Q: The target is a bacterial DUF7768 domain-containing protein: MDWRNSEGYSDPTPYEALKAVKIYRPLVYIASPFAGDMERNIERARGYCRLAVSLGCIPLAPHLHYPQFMDDGDRQQRELGLWFALILLGKCDELWVFGSHISSGMAAEIAKAERRGMPIRYFDSKGEEVGRCTI

The starting binder is a nanobody: QVQLQESGGGLVQAGGSLRLSCAASGYPFSLSTMGWYRQAPGKEREFVAAITARGFTFYADSVKGRFTISRDNAKNTVYLQMNSLKPEDTAVYYCAAFDLLGDYFYEYWGQGTQVTVSS

A model of the two together, with the target as the first chain:
Amino acid sequence: MDWRNSEGYSDPTPYEALKAVKIYRPLVYIASPFAGDMERNIERARGYCRLAVSLGCIPLAPHLHYPQFMDDGDRQQRELGLWFALILLGKCDELWVFGSHISSGMAAEIAKAERRGMPIRYFDSKGEEVGRCTI
Amino acid sequence: QVQLQESGGGLVQAGGSLRLSCAASGYPFSLSTMGWYRQAPGKEREFVAAITARGFTFYADSVKGRFTISRDNAKNTVYLQMNSLKPEDTAVYYCAAFDLLGDYFYEYWGQGTQVTVSS
């Protein structure tokens, strides 16, 4: 069934108007700790993704995705997952970094975003945005 | 051939200060994230501080307010100013650089410098 009405009538005007007023949503890469206390880190990362949705963005969190079918404990698979994640970061509009501790994977993500001139926003582990340090 | 050379470690009494330096060569320093990590005997290496190419800084909770990381791109050097030192800060301190080459990410590590804080 069409979102407009039943089969006998289609009103493309409201549908086309919605398409014409398409709301831009930035694609934001969520960088946060994963290794260590994995269950806590996964739950926090899901919360960061929910925050991004609430702020009108499309979150991308490869560290929530790849470990579901790649073994993060295997060095070669972890390195491949980081490489995939860095490629995906290059397709995002912004990088959002959560937490006060920087893993090597997070350092990679920051370095790539800086070289590409991507906007980077920093948040604490509770999801509160922290001020920029410009030196 | 990337080289990271730490200096400035030593023995200091609790409450004292030290300034660590890490001179870098062989890669585009001004585009890298630089960090300090430490390893006490019998413990895993832990994060201390980092500074991005744009100058944003990160600190472990245990050192926040006491340590300051900074960089001097003209000298290709990163610094760690350590104030109000405690015996718990005793460790080998390692400088790290995080850089990109094409699609690949690289970690470079220095040899470490010993910091010993006595009571």

Where do they meet?

A: Mainly along the target helix from Ser104 to Arg115, and beside it around target Ile102 and Tyr122. Every structure and effect described here is a computed prediction, not a measurement. Numbering runs sequentially along each chain, without an antibody scheme.

Q: What does Phe56Tyr/Phe58Tyr do in the binder's CDR2?

A: Predicted affinity decreases sharply, so the start remains the incumbent, the best design so far. There, Phe56 lies against target Tyr122, Val130, Arg132 and Cys133, and Phe58 among target Val97, Ser100, Ile102, Ile110 and Tyr122. Burying a hydroxyl may be costly, but the variant has no reliable pose to show it.

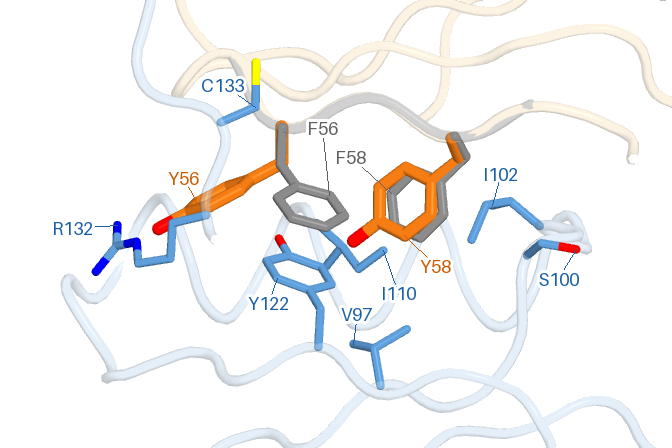
Phe56Tyr/Phe58Tyr is overlaid on the earlier pose, with old side chains gray, new ones orange and target residues, including Ile102 and Tyr122, blue. In every panel, a dashed line is a polar contact in that particular model; only those that persist from model to model count as bonds in the text.

Q: And Arg54His/Phe105Tyr, in CDR2 and CDR3?

A: Computed binding holds about level, and the incumbent stays. His54 keeps the backbone hydrogen bond to target Glu114, adds bonds to target Glu114 and Tyr122, and removes a like charge near target Arg132. Tyr105 bonds to the backbone of target Ser104. Extra hydrogen bonds may gain little because they replace bonds to water.

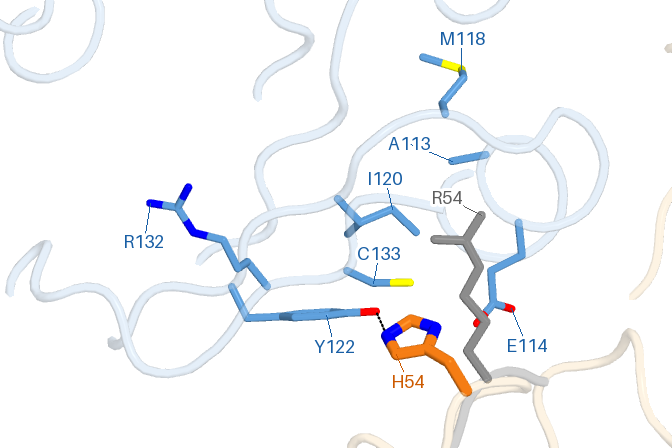
Arg54His is shown with target Glu114, Tyr122 and Arg132.

Q: What about Thr33Val in CDR1?

A: It is predicted to boost binding greatly, and becomes the incumbent. Thr33 only grazes the target helix, whereas Val33 rests against its Ala107, Ile110 and Ala111. Valine has nearly threonine's shape, with a methyl in place of the hydroxyl, which probably suits this nonpolar patch.

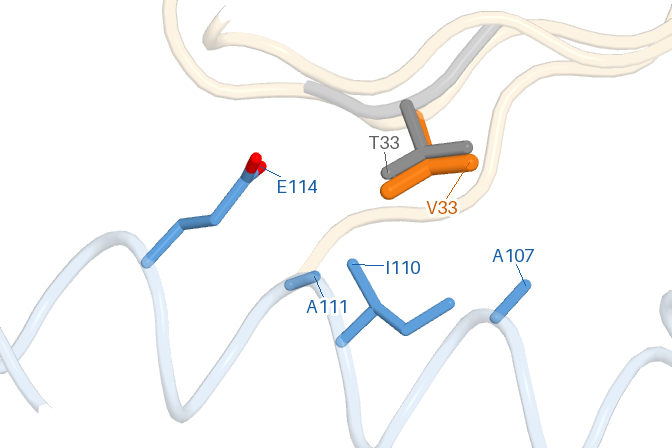
Thr33Val is shown with target Ala107, Ile110 and Ala111.

Q: With Val33 in place, how does Thr57Tyr/Phe58Leu/Asp103Leu fare, across CDR2 and CDR3?

A: Computed binding goes down steeply, leaving no dependable pose. Thr57 has no lasting target contact, but the other replacements remove Phe58's well-packed ring and Asp103's salt bridge to target Lys112. Either loss could matter.

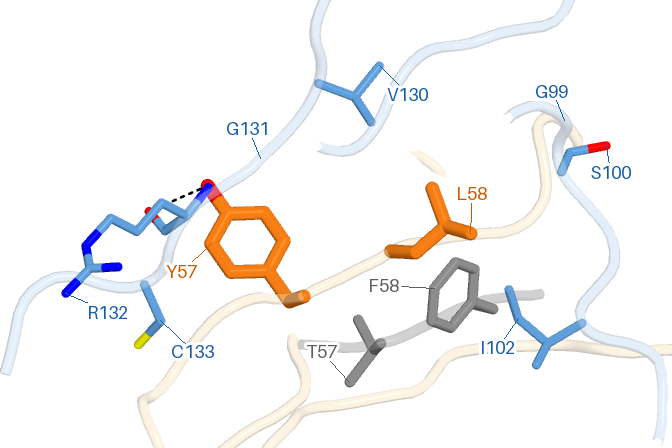
Phe58Leu and Thr57Tyr appear with target Ser100, Ile102 and Arg132.

Q: And Leu31Val/Thr57Gly, in CDR1 and CDR2?

A: Predicted affinity decreases. Leu31's light touch on target Arg115 disappears, and position 57 still makes no steady contact. Binder Ser32 gains contacts with target Ala111 and Glu114, while Val33 loses target Ala111. Glycine might loosen CDR2, but the contacts give no clear explanation.

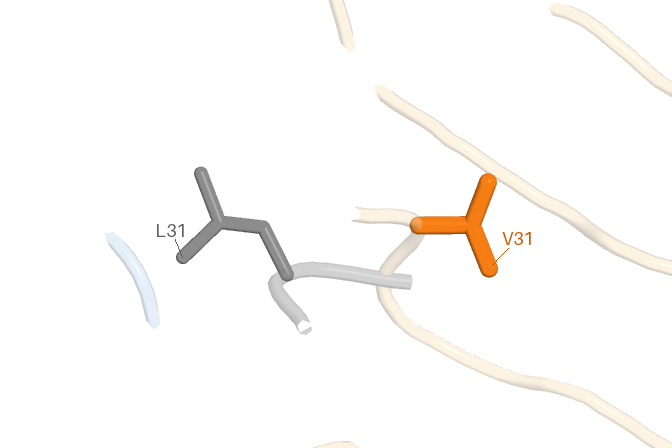
Leu31Val is shown with the old binder overlaid on the new pose and no target residue close enough to draw.

Q: What comes of Val33Gly/Arg54Pro/Glu107Tyr, one replacement in each CDR?

A: The combination is predicted to diminish binding severely, and its placement is uncertain. Glycine removes Val33's nonpolar packing, and proline lacks the backbone NH with which Arg54 may bond to target Glu114. Binder Glu107 only skims target Ser104 in the incumbent, though its share cannot be separated.

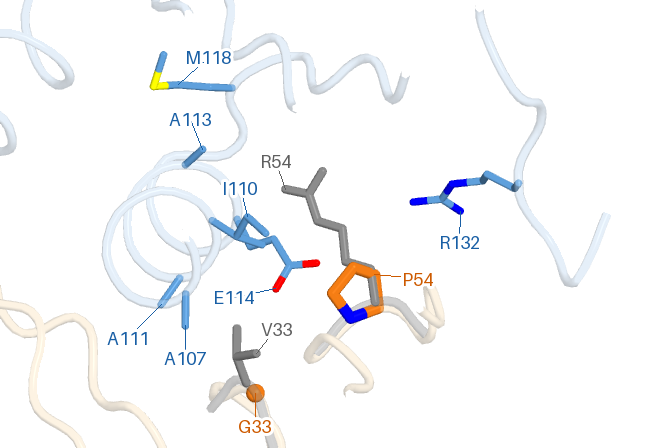
Arg54Pro and Val33Gly are overlaid on the earlier pose, with target Ala107, Ile110 and Glu114.

Q: Does Ala50Val in CDR2 make a difference?

A: Predicted affinity is essentially unchanged, so Ala50 stays. Both side chains touch target Ile102. With the larger one, Val33 loses target Ala107 and Phe58 loses target Ile110, suggesting that the extra bulk fits without improving the overall packing.

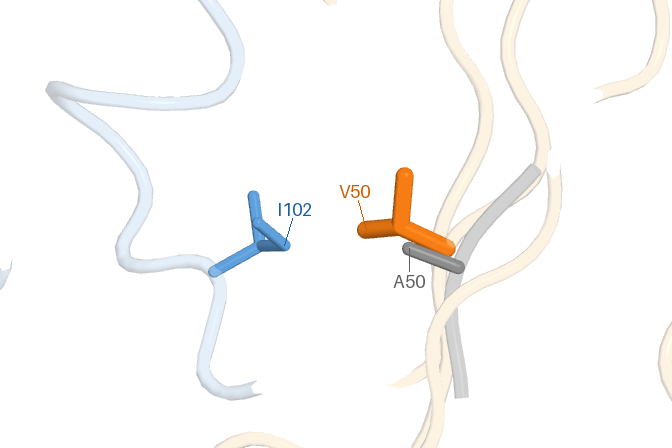
Ala50Val is shown beside target Ile102.

Q: How about Val33Ile/Phe105Leu, in CDR1 and CDR3?

A: Computed binding goes up, making this variant the incumbent. Ile33 keeps valine's contacts and also reaches target Ile102. Leu105 gives up target Leu82 but retains target Ser104 and Ala108, while binder Asp103 now meets target Trp83 and Leu86. Binder Tyr37 loses its hydrogen bond to the backbone of target Ile102. The loops may settle better overall, but neither replacement can be credited alone.

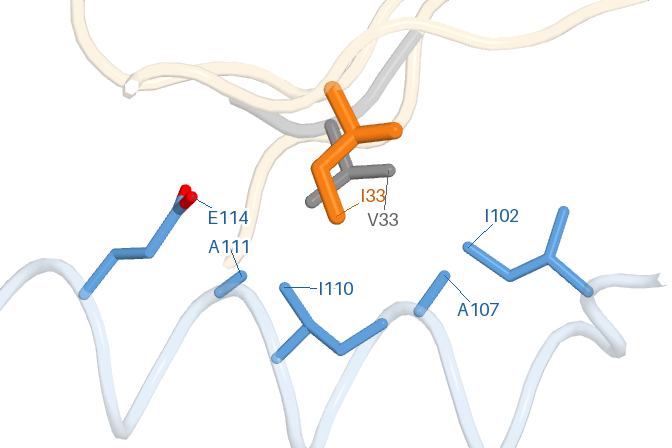
Val33Ile is shown with target Ile102, Ala107, Ile110 and Ala111.

Q: On that background, what does Thr52Ala/Phe58Leu/Leu100Met do in CDR2 and CDR3?

A: It brings a large decrease in predicted affinity, and no trustworthy pose. Alanine cannot make Thr52's side-chain hydrogen bond to target Glu114, and Phe58's ring is removed again. Methionine may also fit differently where Leu100 lies against target Ala108, Ala111 and Lys112.

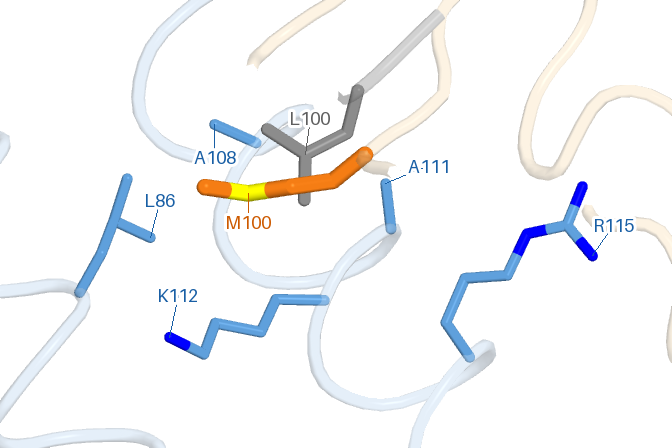
Leu100Met appears with target Ala108, Ala111, Lys112 and Arg115.

Q: And Ile33Tyr alone, in CDR1?

A: Computed binding goes far down. Tyr33 still touches target Ile102, Ala107 and Ile110, but not Ala111. Binder Leu100 also loses its contact with target Ala108 and its backbone bond to target Arg115. The ring is probably too large for this spot and disturbs neighboring CDR3.

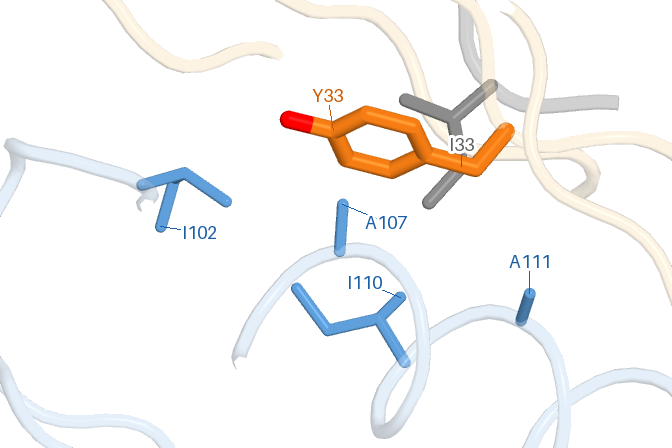
Ile33Tyr is shown with target Ile102, Ala107, Ile110 and Ala111.

Q: What happens with Thr52Ile/Ala53Tyr/Leu100Trp, in CDR2 and CDR3?

A: This variant is predicted to diminish binding greatly. Binder positions 52, 53 and 54 all lose hydrogen bonds to target Glu114. Trp100 spreads over target Leu86, Ala111, Lys112 and Arg115, but lacks leucine's backbone bond. The added bulk plausibly pushes CDR2 off its polar anchor.

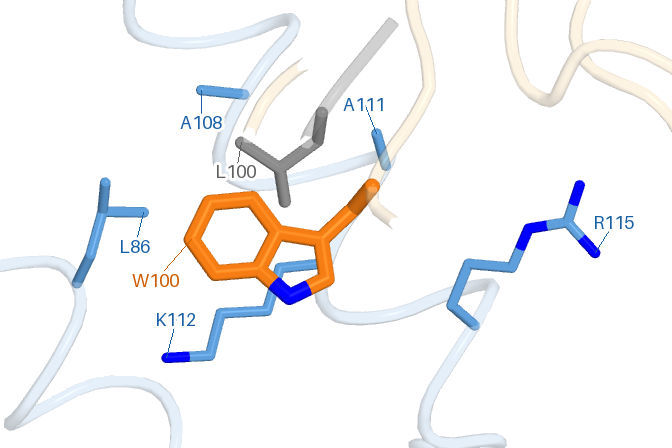
Leu100Trp is shown with target Leu86, Ala111, Lys112 and Arg115.

Q: What about Thr52Asn by itself, in CDR2?

A: Predicted affinity decreases sharply, and the binder cannot be placed reliably. Threonine both touches target Ile110 and hydrogen bonds to target Glu114. Asparagine can also donate hydrogen bonds, so polarity alone seems insufficient: threonine's short, branched shape probably matters too.

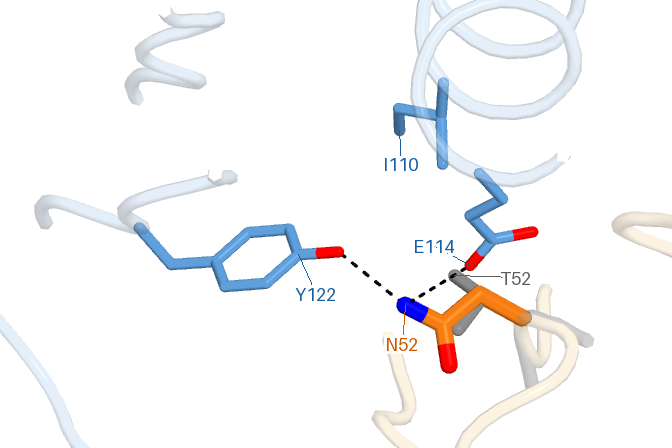
Thr52Asn appears with target Ile110, Glu114 and Tyr122.

Q: How does Phe56Arg/Phe98Tyr fare, in CDR2 and CDR3?

A: Computed binding goes down by a wide margin. Arg56 keeps the contact with target Tyr122 and bonds to the backbone of target Gly131, while Tyr98 keeps target Ala107 and adds Ser104. However, Arg54 loses its backbone bond to target Glu114, and Ile33 loses target Ile102. Another positive charge near target Arg132 may be unfavorable, but neither replacement is isolated.

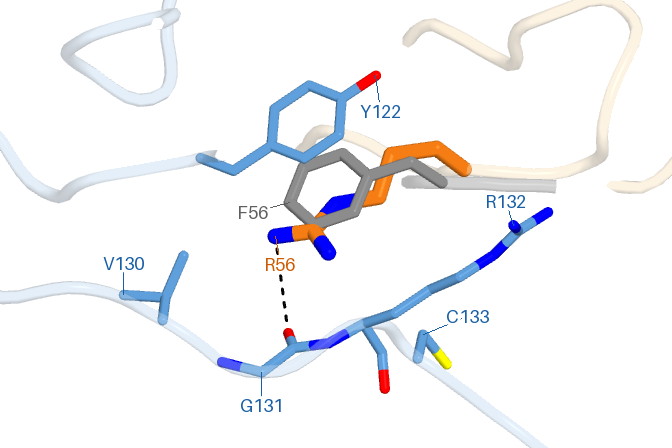
Phe56Arg is shown with target Tyr122, Gly131 and Arg132.

Q: And Ile33Val/Leu101Arg/Tyr104Ile, in CDR1 and CDR3?

A: Predicted affinity increases, and all three replacements pass into the incumbent. Val33 keeps only target Ala107 from isoleucine's contacts, but binder Tyr37, Ala50 and Phe58 regain theirs with target Ile102. Arg101, like leucine, just brushes target Arg115, and Ile104 lightly meets target Trp83, where tyrosine has no steady contact. Better seating around target Ile102 may explain the gain, though which replacement causes it is unclear.

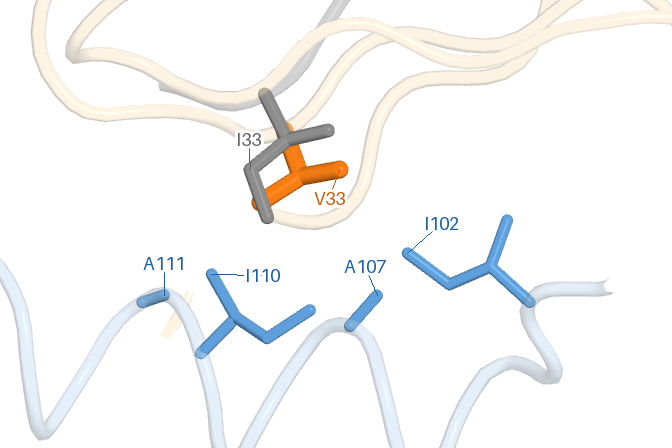
Ile33Val is shown with target Ile102, Ala107, Ile110 and Ala111.

Q: From there, what does Asp103Glu do in CDR3?

A: Computed binding hardly moves, so Asp103 stays. Both acids form a salt bridge with target Lys112 and touch target Leu86. The longer glutamate also reaches target Trp83 and Ile87, apparently to little effect.

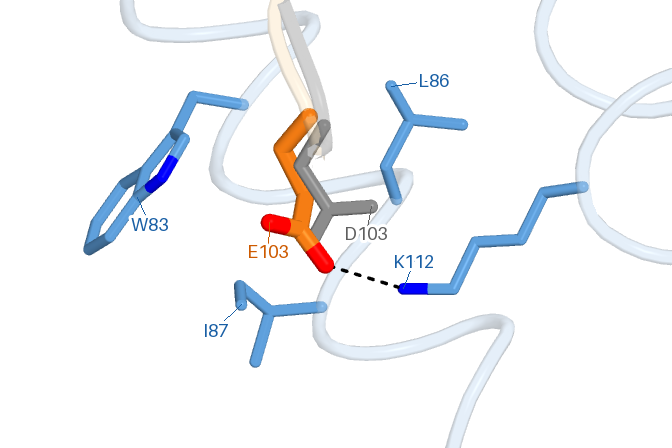
Asp103Glu appears with target Trp83, Leu86, Ile87 and Lys112.

Q: What about Thr52Ala/Ala53Lys/Phe98Gln, in CDR2 and CDR3?

A: Together they are predicted to diminish binding substantially. Ala52 loses threonine's hydrogen bond to target Glu114 and most of its contact with target Ile110, while Lys53 preserves the backbone bond to Glu114. Gln98 trades aromatic packing for hydrogen bonds to target Ser104 and Ala108, and binder Tyr37 and Ala50 let go of target Ile102. The new polar contacts seem not to repay these losses.

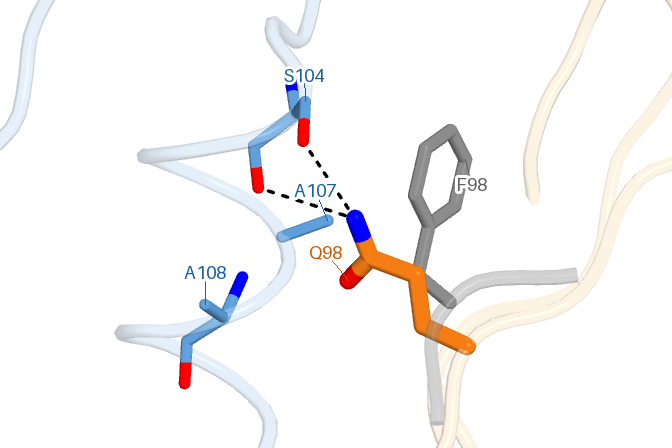
Phe98Gln is shown with target Ser104, Ala107 and Ala108.

Q: Which design comes out best overall?

A: The one carrying Thr33Val/Leu101Arg/Tyr104Ile/Phe105Leu, with a confidently modelled interface and predicted affinity far above the start: QVQLQESGGGLVQAGGSLRLSCAASGYPFSLSVMGWYRQAPGKEREFVAAITARGFTFYADSVKGRFTISRDNAKNTVYLQMNSLKPEDTAVYYCAAFDLRGDILYEYWGQGTQVTVSS

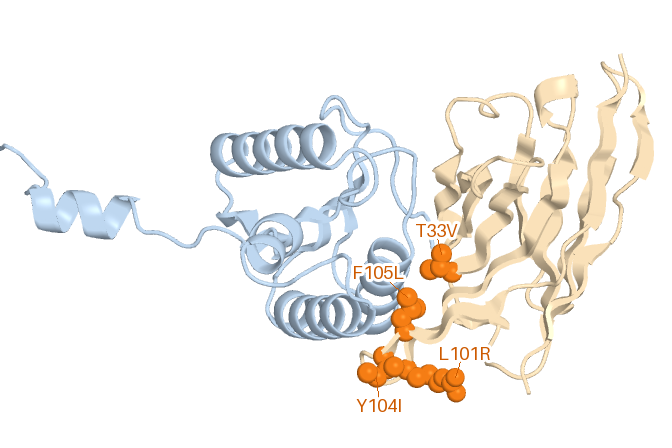
The whole complex shows the target in pale blue, the binder in pale orange and side chains that differ from the start as orange spheres.

Q: So what does this target want from a binder?

A: The predictions favor a modest, branched nonpolar side chain, valine or isoleucine, at binder position 33, facing the target helix near Ala107. They also favor Thr52, which joins the backbone of binder positions 53 and 54 in holding target Glu114. Single replacements support the choices at 33 and 52.

Less directly, they favor phenylalanine at binder positions 56 and 58, against target Tyr122, and Phe98, Leu100 and Leu105 along the helix. In the best model, binder Tyr37, Phe47 and Ala50 surround target Ile102, while binder Asp99 and Asp103 pair with target Arg115 and Lys112; glutamate serves about equally at 103.

The predictions argue against a polar or bulky residue at 33, replacing Thr52, or crowding CDR2 away from target Glu114. Added contacts alone are no assurance of better predicted binding.